# Side-chain changes in a minibinder against a Variovorax protein

The target is a polyhydroxyalkanoic acid system family protein from Variovorax: MSEIHIERNHTLGIERAREVARGWLTKVESEYGMDCKYSEGWVSDTAKFSRPGADGTLRVTEDNFSLRMTLGFLMESYTRQIEEQITRNLDELLGDADKSG

The starting design is a 65-residue minibinder: SGNPEIKRAFEATASIYARFRAYIRDGRREGLSPRQIVRRARREDRAIGAASEDNLLDLLAEILQ

Here is the predicted structure of the unmutated complex.
Amino acid sequence: MSEIHIERNHTLGIERAREVARGWLTKVESEYGMDCKYSEGWVSDTAKFSRPGADGTLRVTEDNFSLRMTLGFLMESYTRQIEEQITRNLDELLGDADKSG
Amino acid sequence: SGNPEIKRAFEATASIYARFRAYIRDGRREGLSPRQIVRRARREDRAIGAASEDNLLDLLAEILQ
Repeated sequence: MSEIHIERNHTLGIERAREVARGWLTKVESEYGMDCKYSEGWVSDTAKFSRPGADGTLRVTEDNFSLRMTLGFLMESYTRQIEEQITRNLDELLGDADKSG
Repeated sequence: SGNPEIKRAFEATASIYARFRAYIRDGRREGLSPRQIVRRARREDRAIGAASEDNLLDLLAEILQ
């Protein structure tokens, strides 16, 4: 199995970070057909996403996004490409969110 | 916008997983062991046959959790 771990600090606060994370999950659902579930928590929010060959978790706090994704053996050859795409998507969403704040 | 090659890889993988799940379902009805299921699937399906027996046994265990 291959693992992807991406972490980004932000200054959005929890309410805006939730909006960004939910938007990111909507794109992941529509573009890659992943099953996604968002759970709000006391310390942090957790977004889980999965499909055959890939599953992961995005942890959301007032100042941090932490994404961990595991790829099954059938997807291992795409690890770099997937990591680059997810990194770009997250950076774009954070860049757009920072324009208003 | 998504990467078309990544999207196609996810679609192909989903198809392989669906067929492997069918082998598991059918084999369990017949009373086959996990190893027997994997060996049958590898023999009958070219894409599944490209994967190692050990990787498929691990996947079978994950699916049955």

The site on the target combines helical residues (Y32, Q81, I82, Q85), strand residues (R51, A54, D55, L71) and loop residues (P52, G53, F73, L74, M75, Y78). Binder helix 1 lies across it, making contact through I6, A9, F10, T13, I16 and Y17. Binder A51, in a loop, joins N55, L56 and L59 of helix 4 around target F73.

All structures and binding effects here are model predictions, and experiments might show otherwise. Each trial alters the working design, meaning the best binder so far, and is compared with it.

## 1. L56F and E62W

Were the binder to take on L56F and E62W, the predicted result would be essentially unchanged binding. In helix 4, F56 packs against target F73 as leucine does. W62 reaches target M1, where glutamate has no steady partner, while binder F10 loses target M34. The added aromatic bulk brings no net benefit, and neither change is kept.

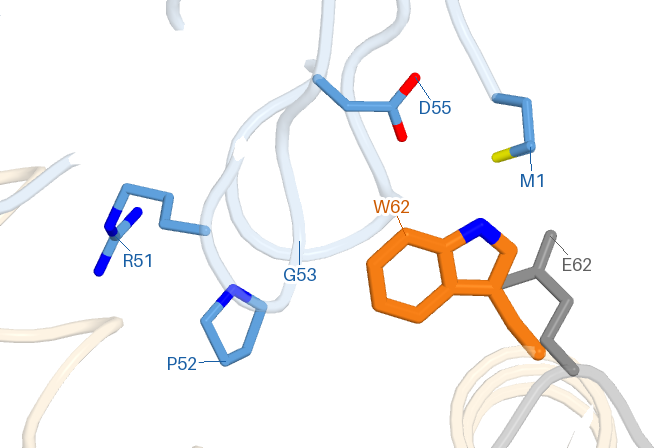
E62W is shown with the old side chain in gray, the new one in orange, and target M1, R51, P52, G53 and D55 in blue. Dashes in these pictures mark polar contacts in a single prediction; some don't hold up in repeat predictions, and the text doesn't count them.

## 2. E5D

The modelled verdict on E5D is poorer binding. Binder E5, in helix 1, only grazes target Y78 and Q81, yet the variant cannot be placed reliably on the target. Aspartate keeps the charge but is shorter and less favorable in a helix, so reach or helix stability may matter.

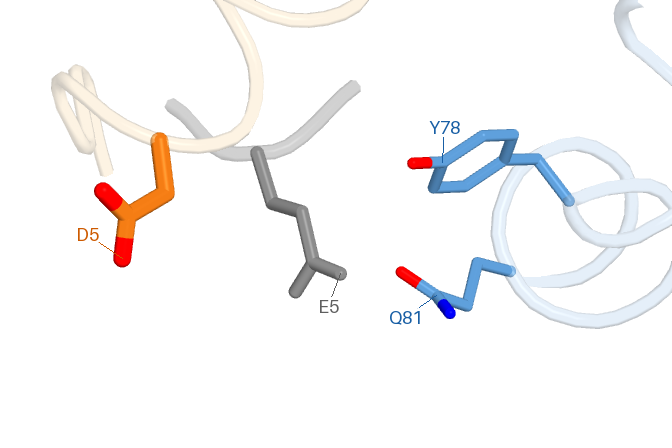
E5D is overlaid on the working design's pose beside target Y78 and Q81.

## 3. S1Y

For binding to the target, S1Y is predicted to be harmful. The binder's N-terminal serine just brushes target E31, and with a bulky tyrosine there, no dependable complex emerges. So faint an original contact does not explain the loss.

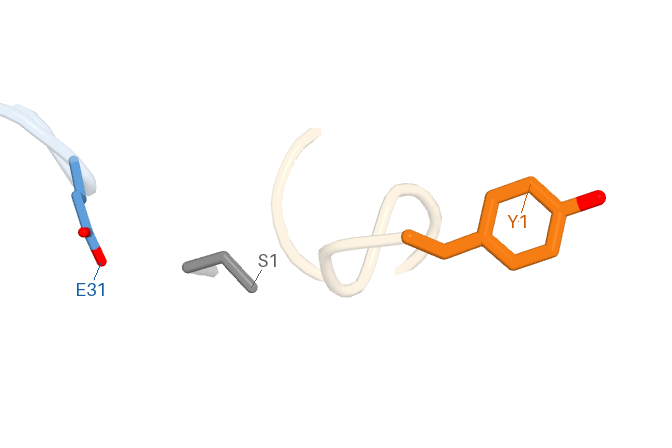
S1Y is superimposed on the working design's pose near target E31.

## 4. R21S

The R21S variant is expected to associate with the target about as readily as the working design. Neither side chain at this helix 1 position holds a steady target contact, which probably explains the tolerance, although binder F10 again loses target M34. R21 stays.

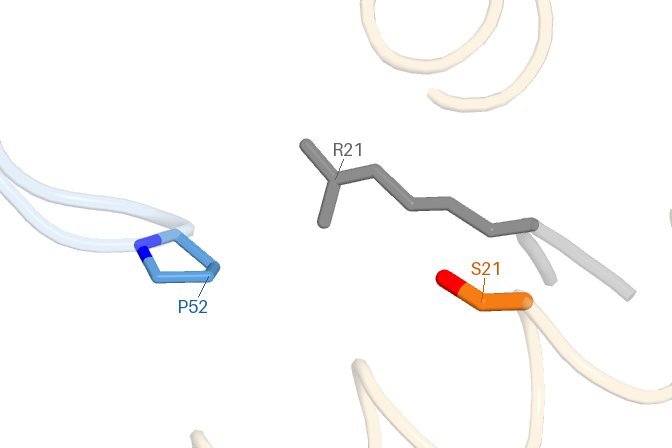
R21S is shown with target P52.

## 5. E5K

In the model, E5K appears to compromise binding. Lysine reverses the charge beside target Y78 and Q81, and the binder's placement becomes uncertain. Since aspartate also fares worse, the position may need glutamate's length and negative charge together.

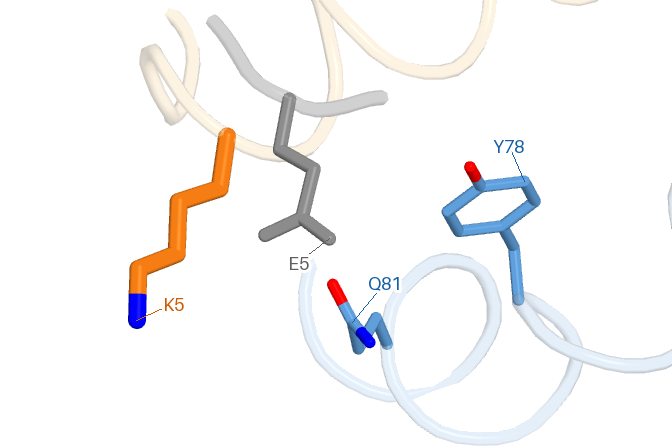
E5K is shown next to target Y78 and Q81.

## 6. I6M

With I6M, the expected result is a loss of binding. Binder I6, in helix 1, nestles among target Y32, Q81, I82 and Q85, whereas the methionine variant has no well-defined binding mode. Both residues are hydrophobic, so isoleucine's compact, branched shape may fill this space better than a flexible chain.

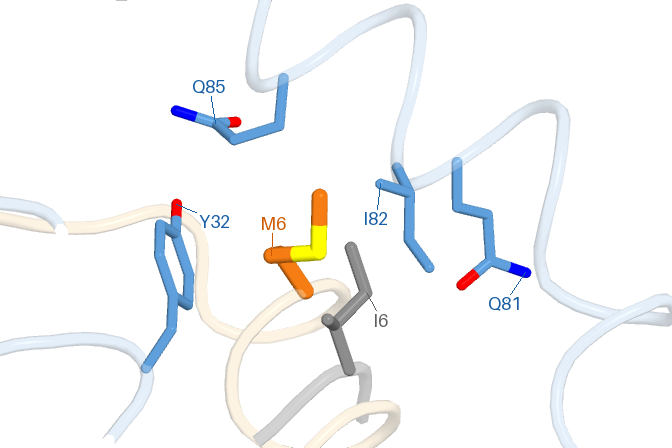
I6M is shown among target Y32, Q81, I82 and Q85.

## 7. S1L and N55W

The prediction for S1L with N55W is weaker binding. Binder S1 sits lightly by target E31 and N55 rests on target F73, but the variant's contacts cannot be assigned with confidence. Tryptophan might crowd F73, though its effect cannot be separated from that of the terminal leucine.

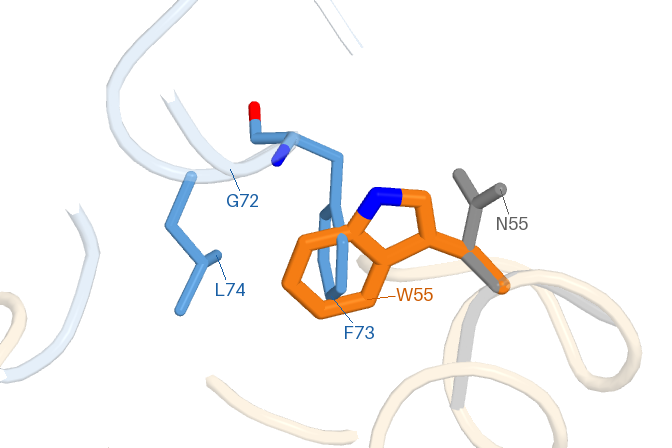
N55W is laid over the working design's pose beside target G72, F73 and L74.

## 8. T13K and L59I

Together, T13K and L59I are computed to be detrimental. Binder T13 lies against target L74 and M75, and L59 against target F73; the variant finds no reliable arrangement. Lysine brings a long, charged chain to a nonpolar patch, while isoleucine moves a branch closer to the helix backbone. Either could be responsible.

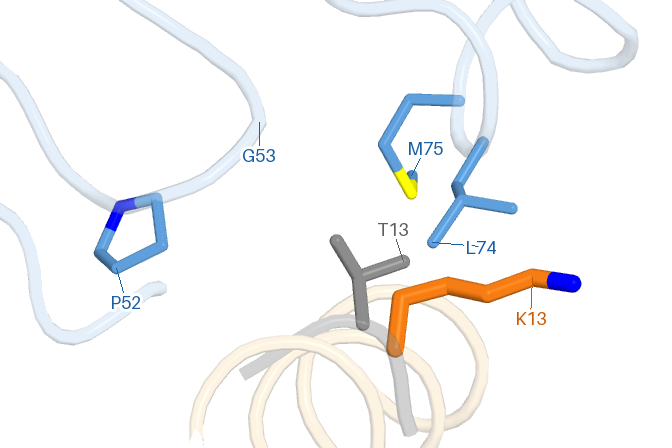
T13K is shown with target P52, G53, L74 and M75.

## 9. A9S

The A9S variant is predicted to associate less readily than the working design. The methyl group of binder A9, in helix 1, fits against target M75 and Y78. With serine, the complex is poorly defined, plausibly because a hydroxyl is costly to bury there and serine favors helices less.

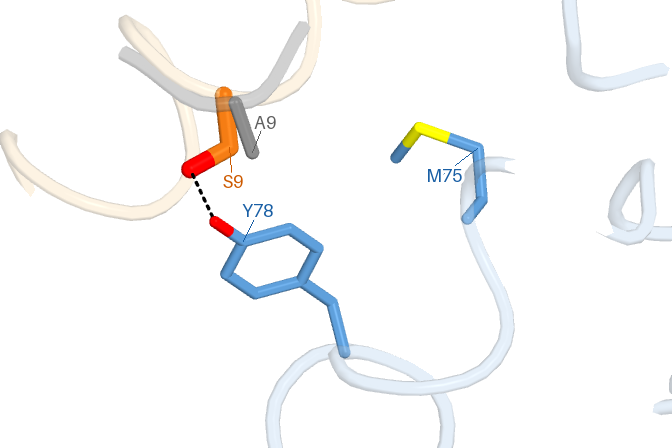
A9S is shown facing target M75 and Y78.

## 10. F10L and E11Y

F10L with E11Y appears, by computation, to impair binding. Binder F10 is surrounded by target Y32, M34, R51, A54, M75 and I82 and makes a backbone hydrogen bond to R51, which binder E11 only skims. The variant yields no trustworthy complex. Leucine may underfill the pocket, but the new tyrosine could also contribute.

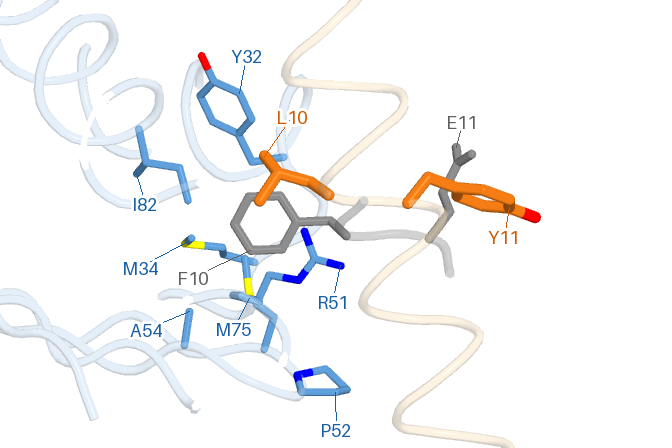
F10L and E11Y are shown with target Y32, M34, R51, P52, A54, M75 and I82.

## 11. N3G and E5D

Were the binder to adopt N3G and E5D, predicted binding would fall. Binder N3, in the N-terminal loop, has marginal contact with target Y32 and Q85, as E5 does with target Y78 and Q81. The variant's position is unresolved. E5D is unfavorable alone, so all that can be said of glycine is that it offers no rescue.

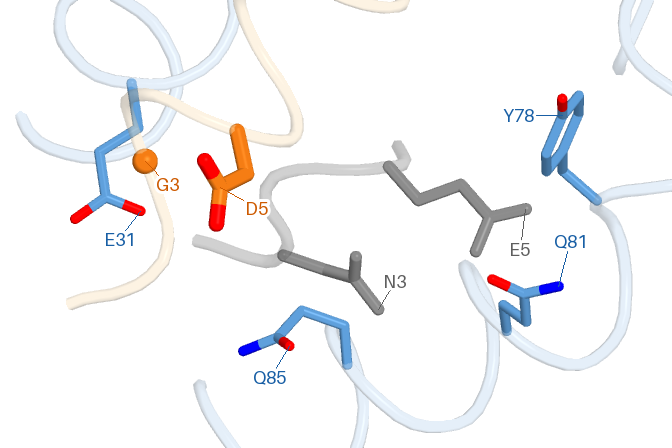
N3G and E5D are overlaid on the working design's pose with target E31, Y78, Q81 and Q85.

## 12. G2W and F10I

The computed outcome of G2W with F10I is poorer binding, with no dependable placement on the target. Tryptophan replaces a flexible binder glycine at the edge of target E31, and isoleucine removes the ring that packs among target Y32, M75 and I82. A smaller aliphatic residue may again fill that pocket badly, although neither change is tested alone.

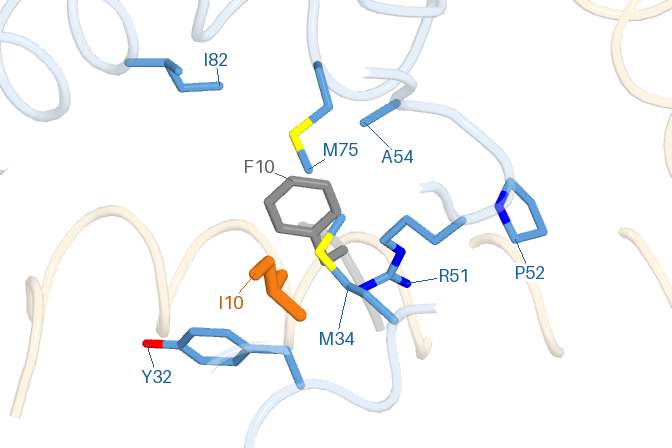
F10I is shown among target Y32, M34, R51, P52, A54, M75 and I82.

## 13. E5Q and E62P

For target binding, E5Q with E62P is expected to be unfavorable. Glutamine keeps glutamate's length near target Y78 and Q81 but drops its charge. Binder E62 has no steady target contact, yet proline could distort helix 4. The variant's binding mode is uncertain, and either change could account for that.

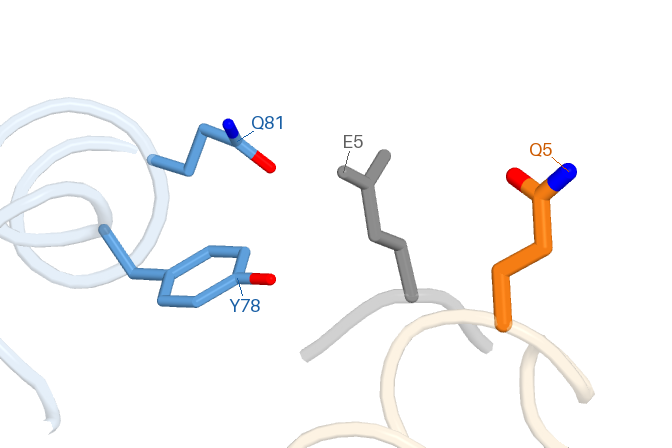
E5Q is superimposed on the working design's pose beside target Y78 and Q81.

## 14. L59A

The L59A variant is modelled as associating less readily than the working design. Binder L59 covers part of target F73, and with alanine the binder no longer settles into a clear position. A methyl group probably offers too little nonpolar surface to that ring.

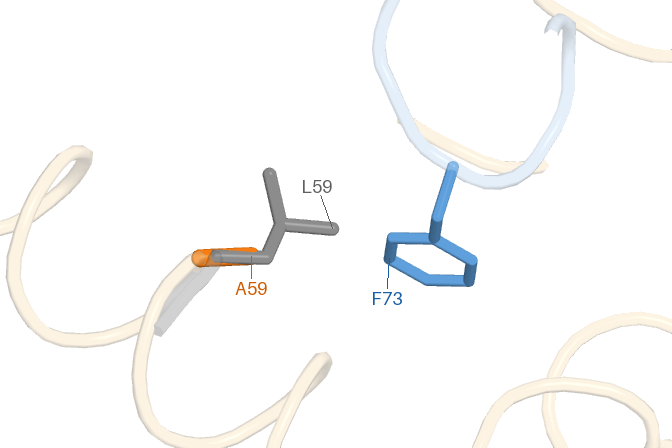
L59A is laid over the working design's pose next to target F73.

## 15. E5K and K7L

In the prediction, E5K with K7L appears to weaken binding, leaving the complex ill defined. Besides reversing the charge near target Y78 and Q81, the pair removes a helix 1 lysine that lightly touches the acidic target E31. E5K is harmful alone, so the role of K7L is unknown. The working design is still the starting sequence.

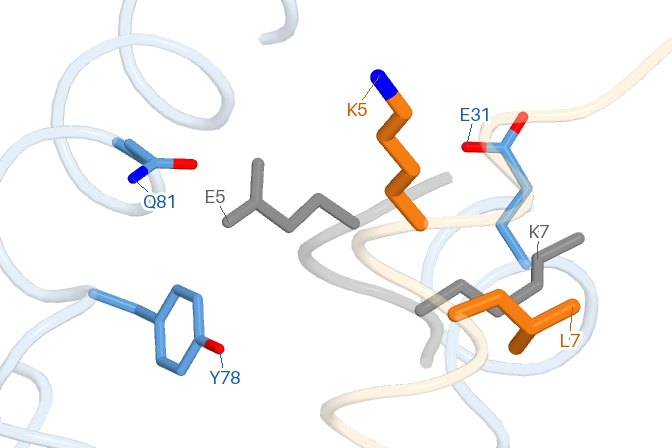
E5K and K7L are overlaid on the working design's pose with target E31, Y78 and Q81.

## 16. E11D

Were the binder to take on E11D, the predicted result would be a large improvement in binding. At this helix 1 position, both acids make only glancing contact with target R51. Binder T13 gains target P52 and loses target M75, while binder L56 leaves target F73. The shorter side chain may let helix 1 seat differently, but these contacts do not explain the size of the gain. E11D enters the working design.

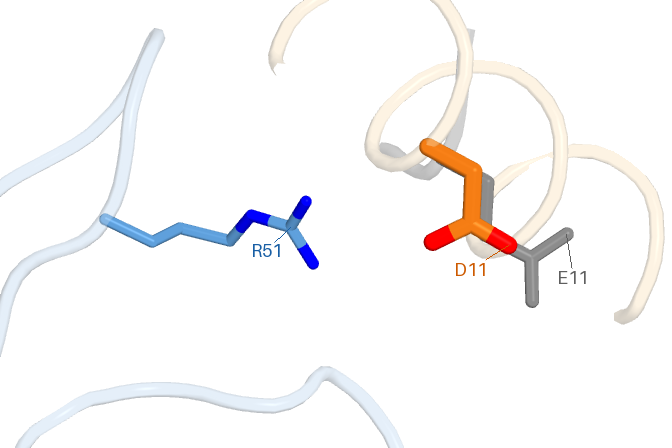
E11D is shown beside target R51.

## 17. F10W and Y17H

The modelled verdict on F10W with Y17H is improved binding. Binder W10 keeps the backbone hydrogen bond to target R51 and the packing on target Y32, R51, A54, M75 and I82, trading M34 for G53. Further along helix 1, the smaller H17 retains target P52 but gives up tyrosine's contact with target L74.

Elsewhere, binder E5 gains a hydrogen bond to target Y78, and binder T13 regains target M75. Binder I6 picks up target Y78 while losing Y32 and I82. The broad indole may fill the pocket better and shift the helix, though neither change can be credited alone. Both are carried forward.

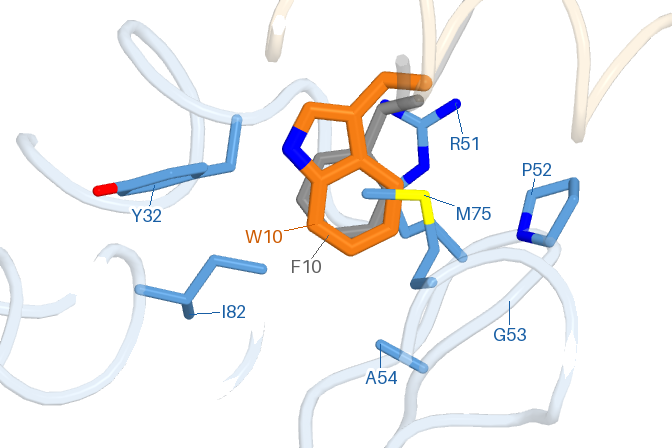
F10W is shown among target Y32, R51, P52, G53, A54, M75 and I82.

## 18. N3D

For binding to the target, N3D is predicted to be inconsequential. Binder N3 now forms a hydrogen bond with target Q81, whereas aspartate merely brushes target Q85. That bond, at the edge of the interface, therefore seems dispensable. N3 is retained.

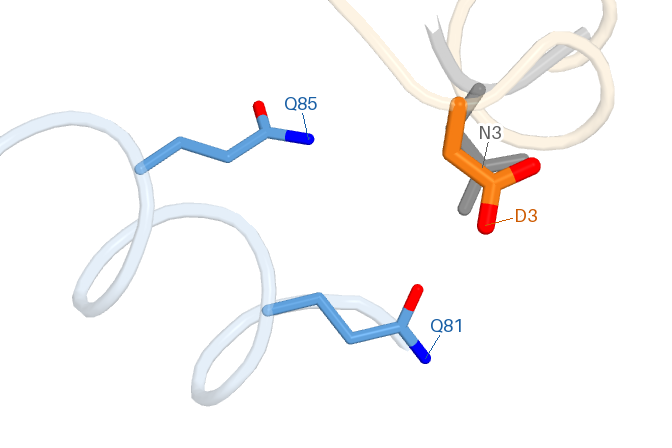
N3D is shown with target Q81 and Q85.

## 19. I16F and E62K

The variant with I16F and E62K is predicted to associate more readily than the working design. Binder I16, in helix 1, packs only against target L74, while the larger F16 also reaches target F73. In helix 4, E62 just touches target M1, whereas K62 forms a salt bridge with target D55. Added aromatic packing and charge pairing are both plausible contributors, and their shares are unknown. Both changes are kept.

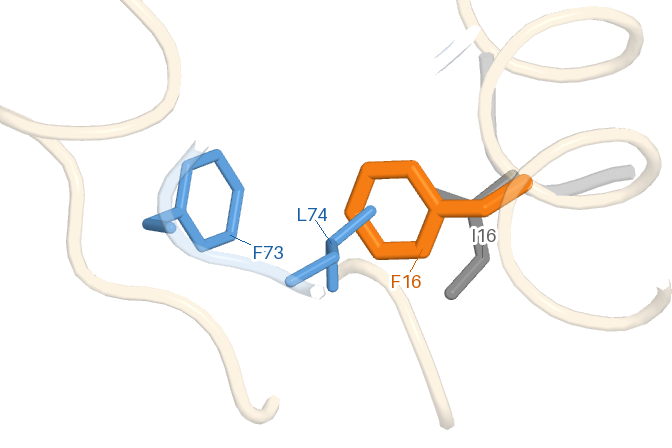
I16F is shown against target F73 and L74.

## The resulting design

The best design overall carries F10W, E11D, I16F, Y17H and E62K: SGNPEIKRAWDATASFHARFRAYIRDGRREGLSPRQIVRRARREDRAIGAASEDNLLDLLAKILQ

It is predicted to bind far better than the starting design, and its interface is modelled with confidence.

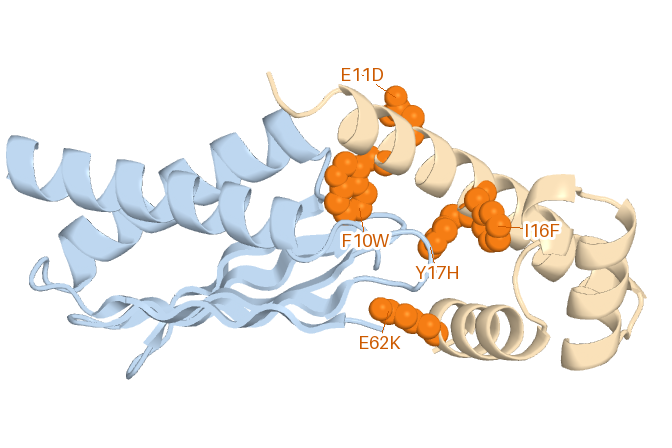
The whole complex is shown with the target in pale blue, the binder in pale orange, and side chains that differ from the start as orange spheres.

## What the target wants from a binder

The predictions favor a helix with a largely nonpolar face, centered on a large aromatic at binder position 10. Tryptophan there packs against target R51, G53, A54, M75 and I82 and makes a backbone hydrogen bond to R51. Nearby, the binder does best with glutamate at 5 to hydrogen-bond with target Y78, branched isoleucine at 6 against Y78 and Q81, and alanine at 9 against M75 and Y78. Aspartate at 11 gives the largest predicted gain from a single change, for reasons that remain unclear.

The target's loops favor nonpolar cover. Binder T13, A14 and H17 meet target P52, and T13 also lies on L74 and M75. Binder F16, A51, N55 and L59 gather around target F73. Lysine at binder position 62 complements target D55, although it is tested only alongside F16.

The predictions argue against aspartate or lysine at binder position 5, methionine at 6, serine at 9, alanine at 59 and tyrosine at 1. Smaller aliphatic residues at 10, lysine at 13, tryptophan at 55 and proline at 62 also look unfavorable, though that evidence comes only from paired changes.